# Side-chain swaps in a minibinder against a bacterial histidine triad nucleotide-binding protein

The target was a bacterial histidine triad nucleotide-binding protein with the sequence: MKKIYSIFVLILLTITNSWCQSPEYQKKKEDKIEKGSVFTKIINRELDATIVYEDEDIIAFVPNRLQAPVHLLIVPKKEIHTINDVSEEDTLLLGKLFLVAKRLAKEQGISETGYRLSMNINEDAGQSVFHLHMHLLGGEKLGPMVTQKE

The starting design was a 67-residue minibinder with the sequence: NKEYRYYINAIRALELQIEYVEERLQELKDKGEEGSKPFKRKEKLLKYFKDQLKEYKKKLKEAEKKS

The predicted pose of the binder on its target:
Amino acid sequence: MKKIYSIFVLILLTITNSWCQSPEYQKKKEDKIEKGSVFTKIINRELDATIVYEDEDIIAFVPNRLQAPVHLLIVPKKEIHTINDVSEEDTLLLGKLFLVAKRLAKEQGISETGYRLSMNINEDAGQSVFHLHMHLLGGEKLGPMVTQKE
Amino acid sequence: NKEYRYYINAIRALELQIEYVEERLQELKDKGEEGSKPFKRKEKLLKYFKDQLKEYKKKLKEAEKKS
Repeated sequence: MKKIYSIFVLILLTITNSWCQSPEYQKKKEDKIEKGSVFTKIINRELDATIVYEDEDIIAFVPNRLQAPVHLLIVPKKEIHTINDVSEEDTLLLGKLFLVAKRLAKEQGISETGYRLSMNINEDAGQSVFHLHMHLLGGEKLGPMVTQKE
Repeated sequence: NKEYRYYINAIRALELQIEYVEERLQELKDKGEEGSKPFKRKEKLLKYFKDQLKEYKKKLKEAEKKS
């Protein structure tokens, strides 16, 4: 009743410890990936959104809840779940996200006053949509880069 | 067409942003911070958004005449 328990406990502990994400978050992530991206539904016009930019590779739209006077999501049409899932072949696509952000910041009148570009990756950053997206935030003095709100 | 749809979406985005900023301005008024630096900055941004809204509504009407 001794060696078998140790082996199963070690396997379970090493699995959960290796990834450093809560089991509940990991299950939500896997379920959302399996169901497919809500942003892909917007791209395919299966779900309505206020689209403010679109080309062959990139779409940008207003999120459901604004966190700043200017808040836009800039999204590659390619369904990449997180930045951890990109490859060298995505180099030009990733660069275009920043060029679209520059354009949109100018159109929104915040180029000179300033803005924040951010991506949230996995649990500690609060990622809840597993389709790569860049937040464009501005139009006010933004809070500290890191705010520990639990 | 694409141009017409773009102006409709730009107008809608500006309307959402204006509503958000107006709500934030009201919150600052309720805190007694009318005239503060954050308040004045939001007023300038609100004017910019309203001016953009007027311009896009004009462009939308022009696009309607061409279609």

All structures and binding outcomes described here were computed, not measured.

## 1. Lys42→Leu and Phe49→Val

The first mutant carried Lys42→Leu and Phe49→Val in the binder's second helix. Of the two designs, the better predicted binder was the starting one, which remained the incumbent. Lys42 had formed a salt bridge with target Glu140, and Phe49 had rested against target Pro69 and Val70. The mutant could not be placed reliably on the target. Losing a charge pair and an aromatic contact together may have been too costly, but neither swap could be blamed individually.

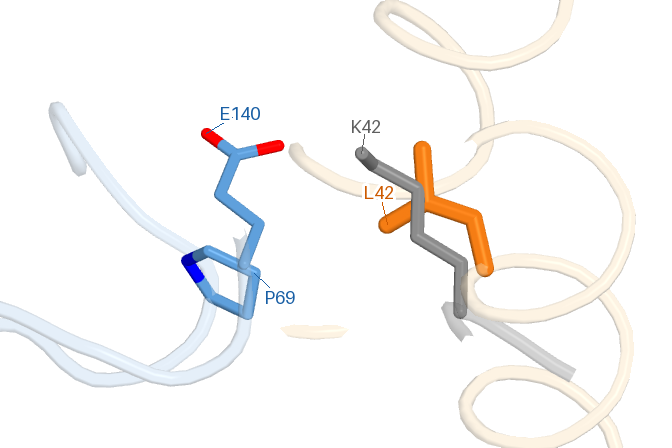
Lys42→Leu near target Pro69 and Glu140, with the old side chain in gray, the new one in orange and target residues in blue. Here and below, any dashes link polar atoms that lie close in one sampled model; only those that persist from model to model count as bonds in the text.

## 2. Arg12→Thr

The Arg12→Thr mutant, altered in the first helix, was predicted to bind about as well as the incumbent. Both side chains lay against target Thr50, suggesting that a short residue could supply this contact as adequately as the long, charged arginine. The swap was not kept.

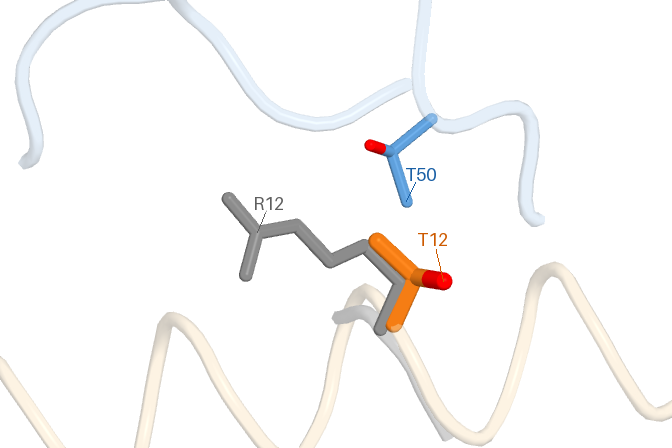
Arg12→Thr beside target Thr50.

## 3. Lys37→Glu

Taken on its own, Lys37→Glu appeared binding-neutral in the prediction. Neither residue at this second-helix position made lasting contact with the target, which probably explained why a charge reversal was tolerated. Binder Tyr20 gained a hydrogen bond to the backbone of target Ala68, without evident benefit, and the incumbent stood.

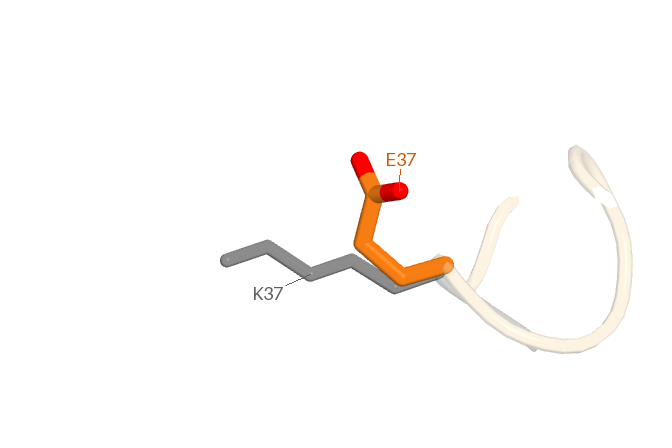
Lys37→Glu, with no target residue close enough to be drawn.

## 4. Lys42→Leu and Leu45→Phe

Relative to the incumbent, Lys42→Leu with Leu45→Phe was predicted to favor complex formation. In the second helix, Leu45 had touched target Pro69 and Gly139, whereas Phe45 lay against Ile110 and Gly139. Leu42 only grazed the target and gave up the salt bridge to its Glu140, but Arg24 of the binder's first helix now paired with that glutamate.

The larger ring may have filled the nonpolar surface better while arginine took over the charge pairing, although the swaps were not tested singly. Both were carried forward.

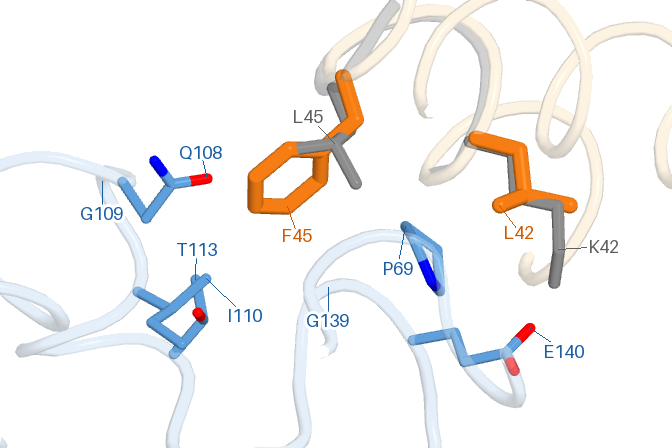
Leu45→Phe and Lys42→Leu among target residues including Pro69, Ile110, Gly139 and Glu140.

## 5. Arg12→Gly and Arg41→His

Between the incumbent and a mutant bearing Arg12→Gly and Arg41→His, the better modelled binder was the incumbent. Gly12 retained little of the contact with target Thr50, while His41, in the second helix, stayed against target Glu140 and also reached Thr113. Glycine lacks a side chain and tends to destabilize helices, so it could have cost something that threonine had not, but the histidine may also have contributed. Neither swap was kept.

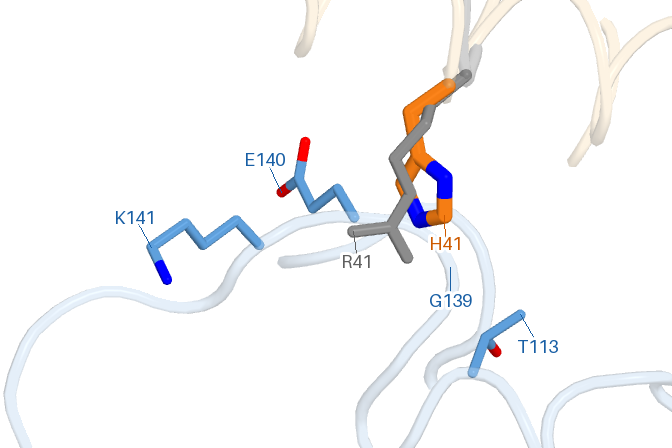
Arg41→His near target Thr113, Gly139, Glu140 and Lys141.

## 6. Ala13→Tyr

The Ala13→Tyr mutant was predicted to bind more avidly than the incumbent. From the first helix, alanine had scarcely reached target Thr50, Val52 and Val62. Tyrosine packed against target Val62 and Leu72 and hydrogen-bonded to the backbone of His71, apparently filling unused hydrophobic space while finding a partner for its hydroxyl.

Elsewhere, binder Tyr48 lost its packing with target Gln108 and Gly109, as did binder Phe49 with target Val70. The mutant nevertheless became the incumbent.

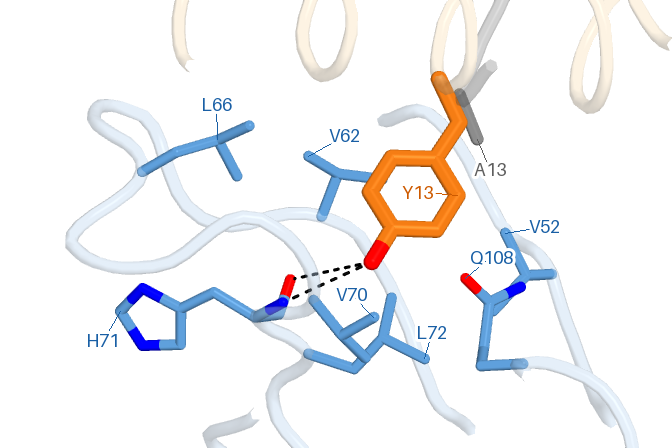
Ala13→Tyr among target residues including Val52, Val62, His71 and Leu72.

## 7. Leu42→Glu and Phe45→Tyr

Taken together, Leu42→Glu and Phe45→Tyr appeared to disfavor predicted binding strongly. In the incumbent, Leu42 had skimmed target Pro69, Gly139 and Glu140, and Phe45 had rested on Gly139. No dependable arrangement emerged for the mutant complex, so its contacts could not explain the result. Repulsion between binder Glu42 and target Glu140 was one possibility, and burial of an unpaired tyrosine hydroxyl another. Both swaps were discarded.

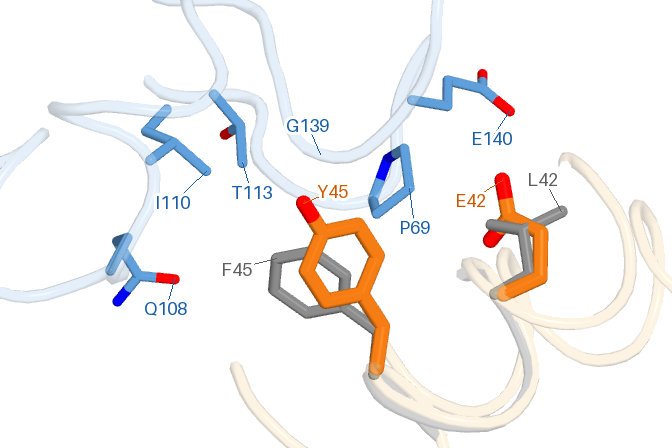
Phe45→Tyr and Leu42→Glu, laid onto the earlier design's pose, near target Pro69, Ile110, Gly139 and Glu140.

## 8. Ala10→Lys and Tyr20→Phe

Compared with the incumbent, the first-helix pair Ala10→Lys and Tyr20→Phe was computed to favor complex formation. Ala10 had made no stable contact, whereas Lys10 reached target Glu107 and formed a salt bridge. Phe20 preserved the packing along target Leu66, Gln67, Ala68 and Pro69, but lost the tyrosine's hydrogen bond to the Gln67 backbone and all contact with Glu140.

The ring at position 20 thus seemed sufficient without its hydroxyl. The new salt bridge was a plausible source of the gain, though its effect was not isolated. Both swaps were adopted.

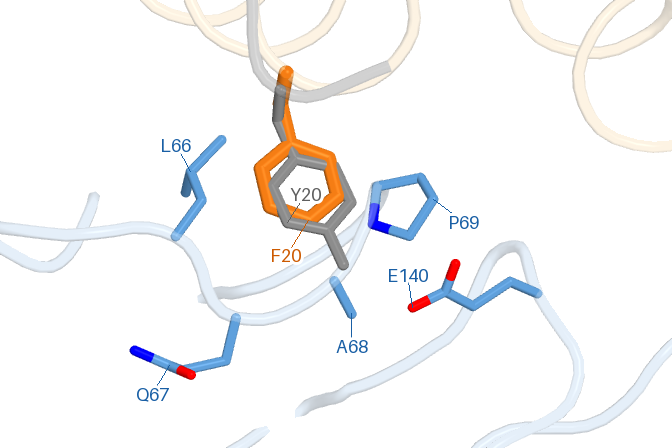
Tyr20→Phe beside target Leu66, Gln67, Ala68, Pro69 and Glu140.

## 9. Lys10→Thr and Arg24→Tyr

Of the incumbent and the mutant combining Lys10→Thr with Arg24→Tyr, the incumbent was the better predicted binder. Thr10 no longer engaged target Glu107, and Tyr24 replaced the salt bridge to target Glu140 with a hydrogen bond and packing. Neutral side chains seemed poorer partners for these acidic residues, although the loss could not be divided between the swaps. Neither was retained.

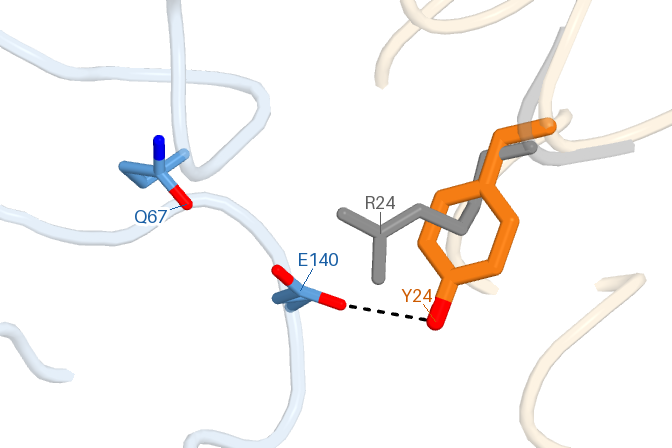
Arg24→Tyr near target Gln67 and Glu140.

## 10. Arg24→Phe

The Arg24→Phe mutant was expected to bind far less avidly than the incumbent. Phenylalanine still lay against target Glu140, but offered its carboxylate neither a positive charge nor a hydrogen bond. As a lone swap, it implied that the arginine's polar interaction mattered much more than simple contact. Arg24 stayed.

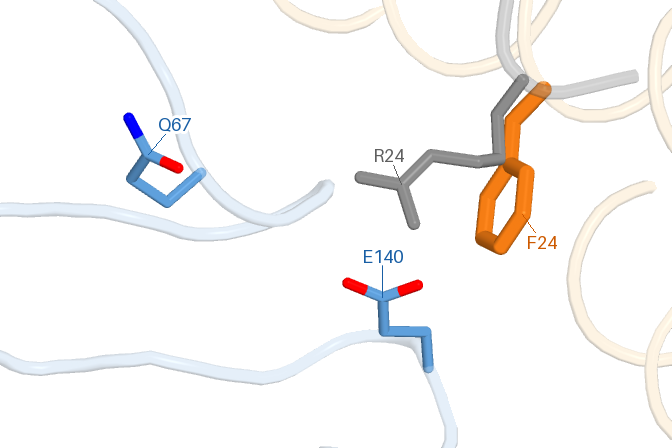
Arg24→Phe near target Gln67 and Glu140.

## 11. Tyr6→Leu

On its own, Tyr6→Leu appeared to favor binding in the model. Near the start of the first helix, tyrosine had only brushed target Val52, whereas leucine settled against it. Binder Tyr48 also recovered its packing with target Gln108 and Gly109. The smaller aliphatic side chain probably fitted the valine better and may have let both helices sit more closely on the target. This mutant became the incumbent.

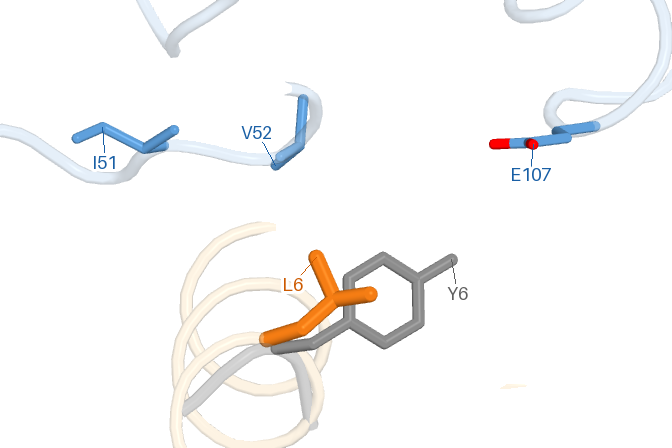
Tyr6→Leu near target Ile51, Val52 and Glu107.

## 12. Val21→Thr and Lys59→Leu

Relative to the incumbent, Val21→Thr with Lys59→Leu was predicted to leave complex formation essentially unaffected. The more polar Thr21 loosened the first helix's contact with target Pro69, while position 59, in the second helix, had no lasting contact in either form. Binder Phe45 and Phe49 gained packing with target Gly109 and Val70, respectively, perhaps in compensation. The incumbent was retained.

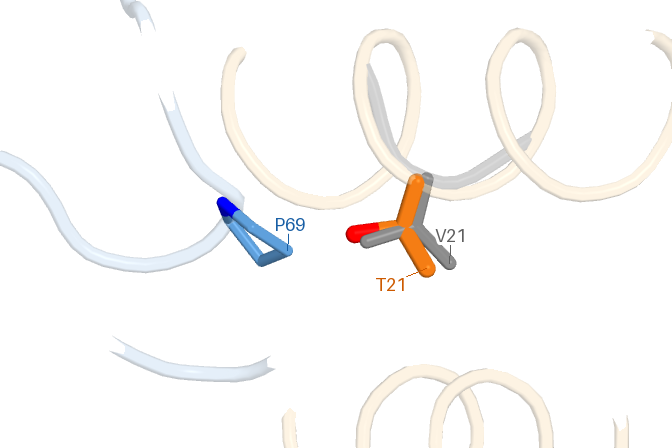
Val21→Thr beside target Pro69.

## 13. Arg41→Ser and Tyr48→Glu

When a mutant with Arg41→Ser and Tyr48→Glu was set against the incumbent, the better computed binder was the incumbent. Neither new second-helix residue held on to the target. Arg41 had made only glancing contact with target Thr113, but Tyr48 had hydrogen-bonded to the backbone of target Glu107 and covered Gln108 and Gly109.

Position 48 seemed the likelier cause, since it lost more and placed an acid near target Glu107, but the pairing left this unproven. Both swaps were dropped.

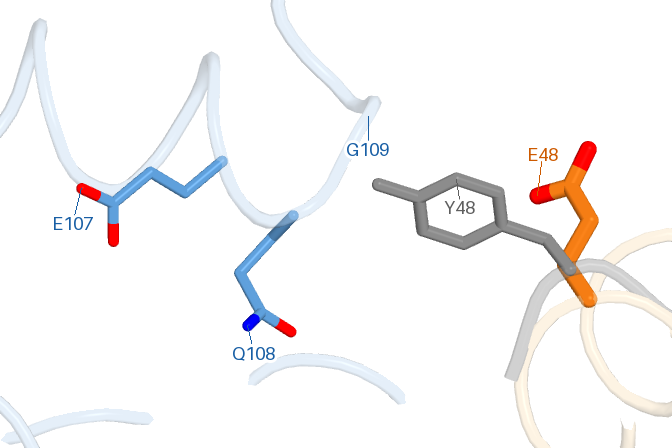
Tyr48→Glu near target Glu107, Gln108 and Gly109.

## 14. Gln17→Val

The Gln17→Val mutant was predicted to bind much less avidly than the incumbent. From the middle of the first helix, glutamine had hydrogen-bonded to target Gln108 and the backbone of Pro69. Valine, short and nonpolar, could do neither and hardly reached target Leu66 and Pro69. Binder Arg12 and Phe49 also lost their packing with target Thr50 and Pro69, respectively.

New contacts from binder Lys10 to the backbone of target Val52, and from binder Phe49 to target Val70, did not compensate. The amide appeared to act as a central anchor, and Gln17 was kept.

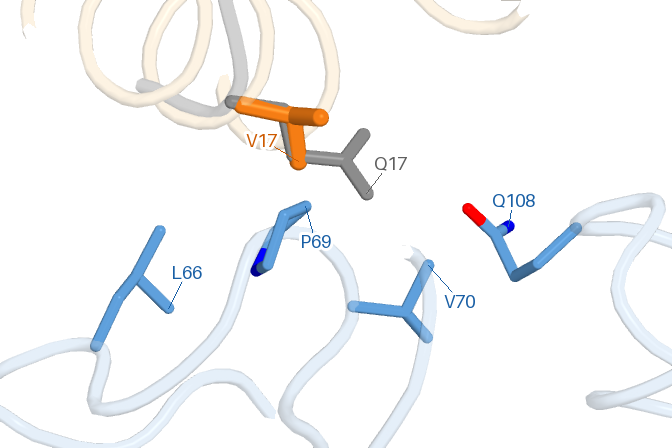
Gln17→Val among target Leu66, Pro69, Val70 and Gln108.

## 15. Phe49→Tyr

Taken alone, Phe49→Tyr appeared to disfavor modelled binding. Phenylalanine had rested on target Pro69, whereas tyrosine only skimmed Pro69 and Val70. Its binder neighbor Tyr48 lost both the hydrogen bond to target Glu107 and the packing with Gln108 and Gly109, although binder Arg41 gained contact with target Glu140. The added hydroxyl may have fitted this nonpolar site poorly and shifted the second helix. The swap was rejected.

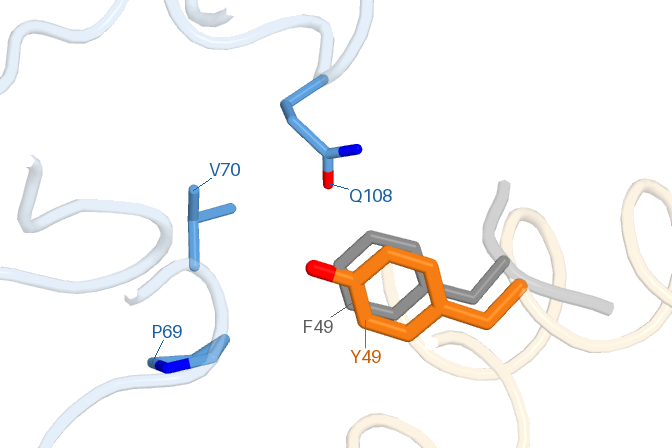
Phe49→Tyr near target Pro69, Val70 and Gln108.

## 16. Leu6→Val and Lys10→Tyr

Against the incumbent, Leu6→Val with Lys10→Tyr was computed to disfavor complex formation severely. Val6 lost the contact with target Val52, presumably for lack of reach, and Tyr10 offered target Glu107 a hydrogen bond in place of a salt bridge. Binder Tyr48 also stopped packing against target Gln108 and Gly109. Either swap, or both, could have caused the large decline, and neither was carried forward.

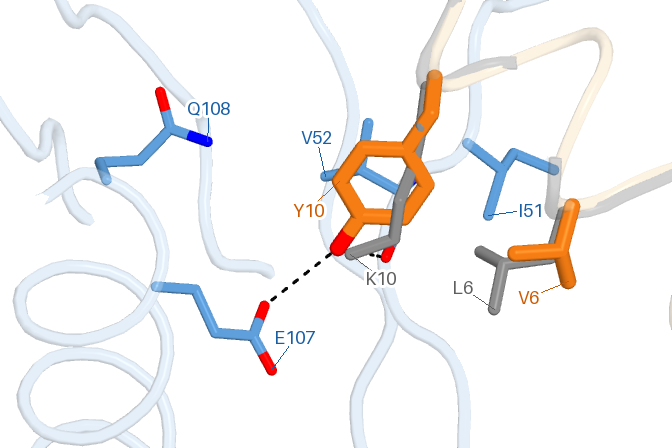
Lys10→Tyr and Leu6→Val near target Ile51, Val52, Glu107 and Gln108.

## 17. Leu6→Lys

Of the incumbent and the Leu6→Lys mutant, the better predicted binder was the incumbent. Lysine made no persistent contact where leucine had met target Val52, and binder Tyr48 lost its packing with target Gly109. Length alone thus seemed insufficient, probably because a flexible, charged side chain preferred solvent to the valine surface. Leu6 remained.

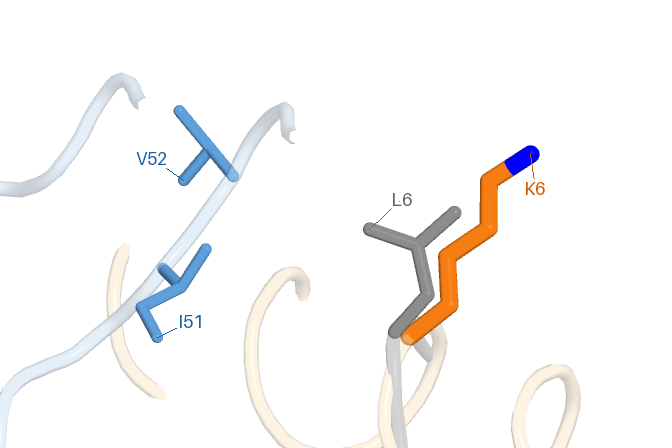
Leu6→Lys near target Ile51 and Val52.

## 18. Tyr48→Met

The Tyr48→Met mutant was expected to bind about as well as the incumbent. Methionine lost the hydrogen bond to the backbone of target Glu107 and touched Gln108 and Gly109 only lightly, so the contacts did not readily explain the tolerance. The tyrosine's interactions appeared dispensable, suggesting that the earlier decline with Glu48 owed more to its charge or to the accompanying Arg41→Ser. The incumbent was unchanged.

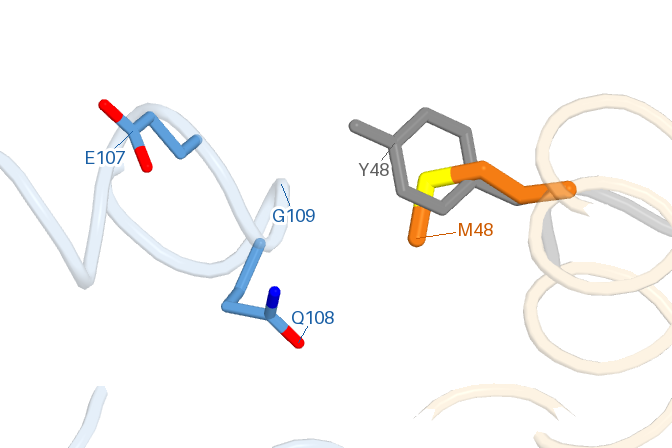
Tyr48→Met near target Glu107, Gln108 and Gly109.

## 19. Asn9→Thr

By itself, Asn9→Thr appeared to disfavor binding greatly in the prediction. In the first helix, asparagine had lain against target Thr50 and Ile51 and hydrogen-bonded to the Ile51 backbone. Threonine kept that packing and added target Val52, but lost the hydrogen bond. Binder Leu6 and Tyr13 both lost their packing with target Val52, as did binder Tyr48 with target Gly109. The amide's backbone bond probably helped hold the neighboring side chains in register, and Asn9 was retained.

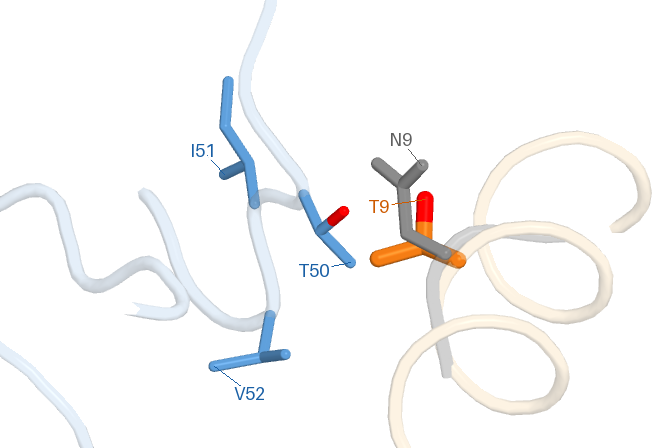
Asn9→Thr beside target Thr50, Ile51 and Val52.

## The final design and the target's preferences

The best design overall was mutant 11, which was predicted to bind far better than the starting design and had a confidently modelled interface. It carried Tyr6→Leu, Ala10→Lys, Ala13→Tyr, Tyr20→Phe, Lys42→Leu and Leu45→Phe.

Its sequence was: NKEYRLYINKIRYLELQIEFVEERLQELKDKGEEGSKPFKRLEKFLKYFKDQLKEYKKKLKEAEKKS

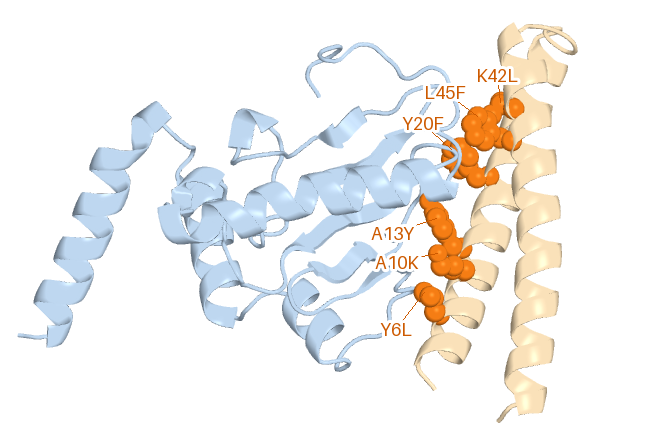
The whole final complex, with the target in pale blue, the binder in pale orange and side chains that differ from the start as orange spheres.

The predictions favored a first helix with well-placed polar anchors. Binder Asn9 bonded to the backbone of target Ile51, binder Gln17 to target Pro69 and Gln108, and binder Arg24 paired with target Glu140. A single swap at each of these positions caused a large predicted loss. A positive charge at binder position 10, facing target Glu107, also seemed preferred, though it was only ever varied alongside other swaps.

Around these anchors, the models favored leucine at position 6 against target Val52, tyrosine at 13 against target Val52, Val62 and Leu72 with a bond to the His71 backbone, and phenylalanine at 49 on target Pro69. Phenylalanines at 20, along target Leu66 to Pro69, and at 45, against target Ile110 and Gly139, were supported only by paired swaps. Binder Arg12 and Tyr48 tolerated threonine and methionine, respectively, although Arg12 formed a salt bridge with target Asp48 in the final model. Changes away from the interface, at 37 and 59, brought no evident gain.

The predictions argued against trading the anchoring amides or Arg24 for packing alone, placing lysine at position 6, or adding a hydroxyl at 49. With less certainty, because the swaps came in pairs, they also disfavored valine at 6, glycine at 12, tyrosine at 45, and acidic side chains at 42 and 48, close to the target's own glutamates.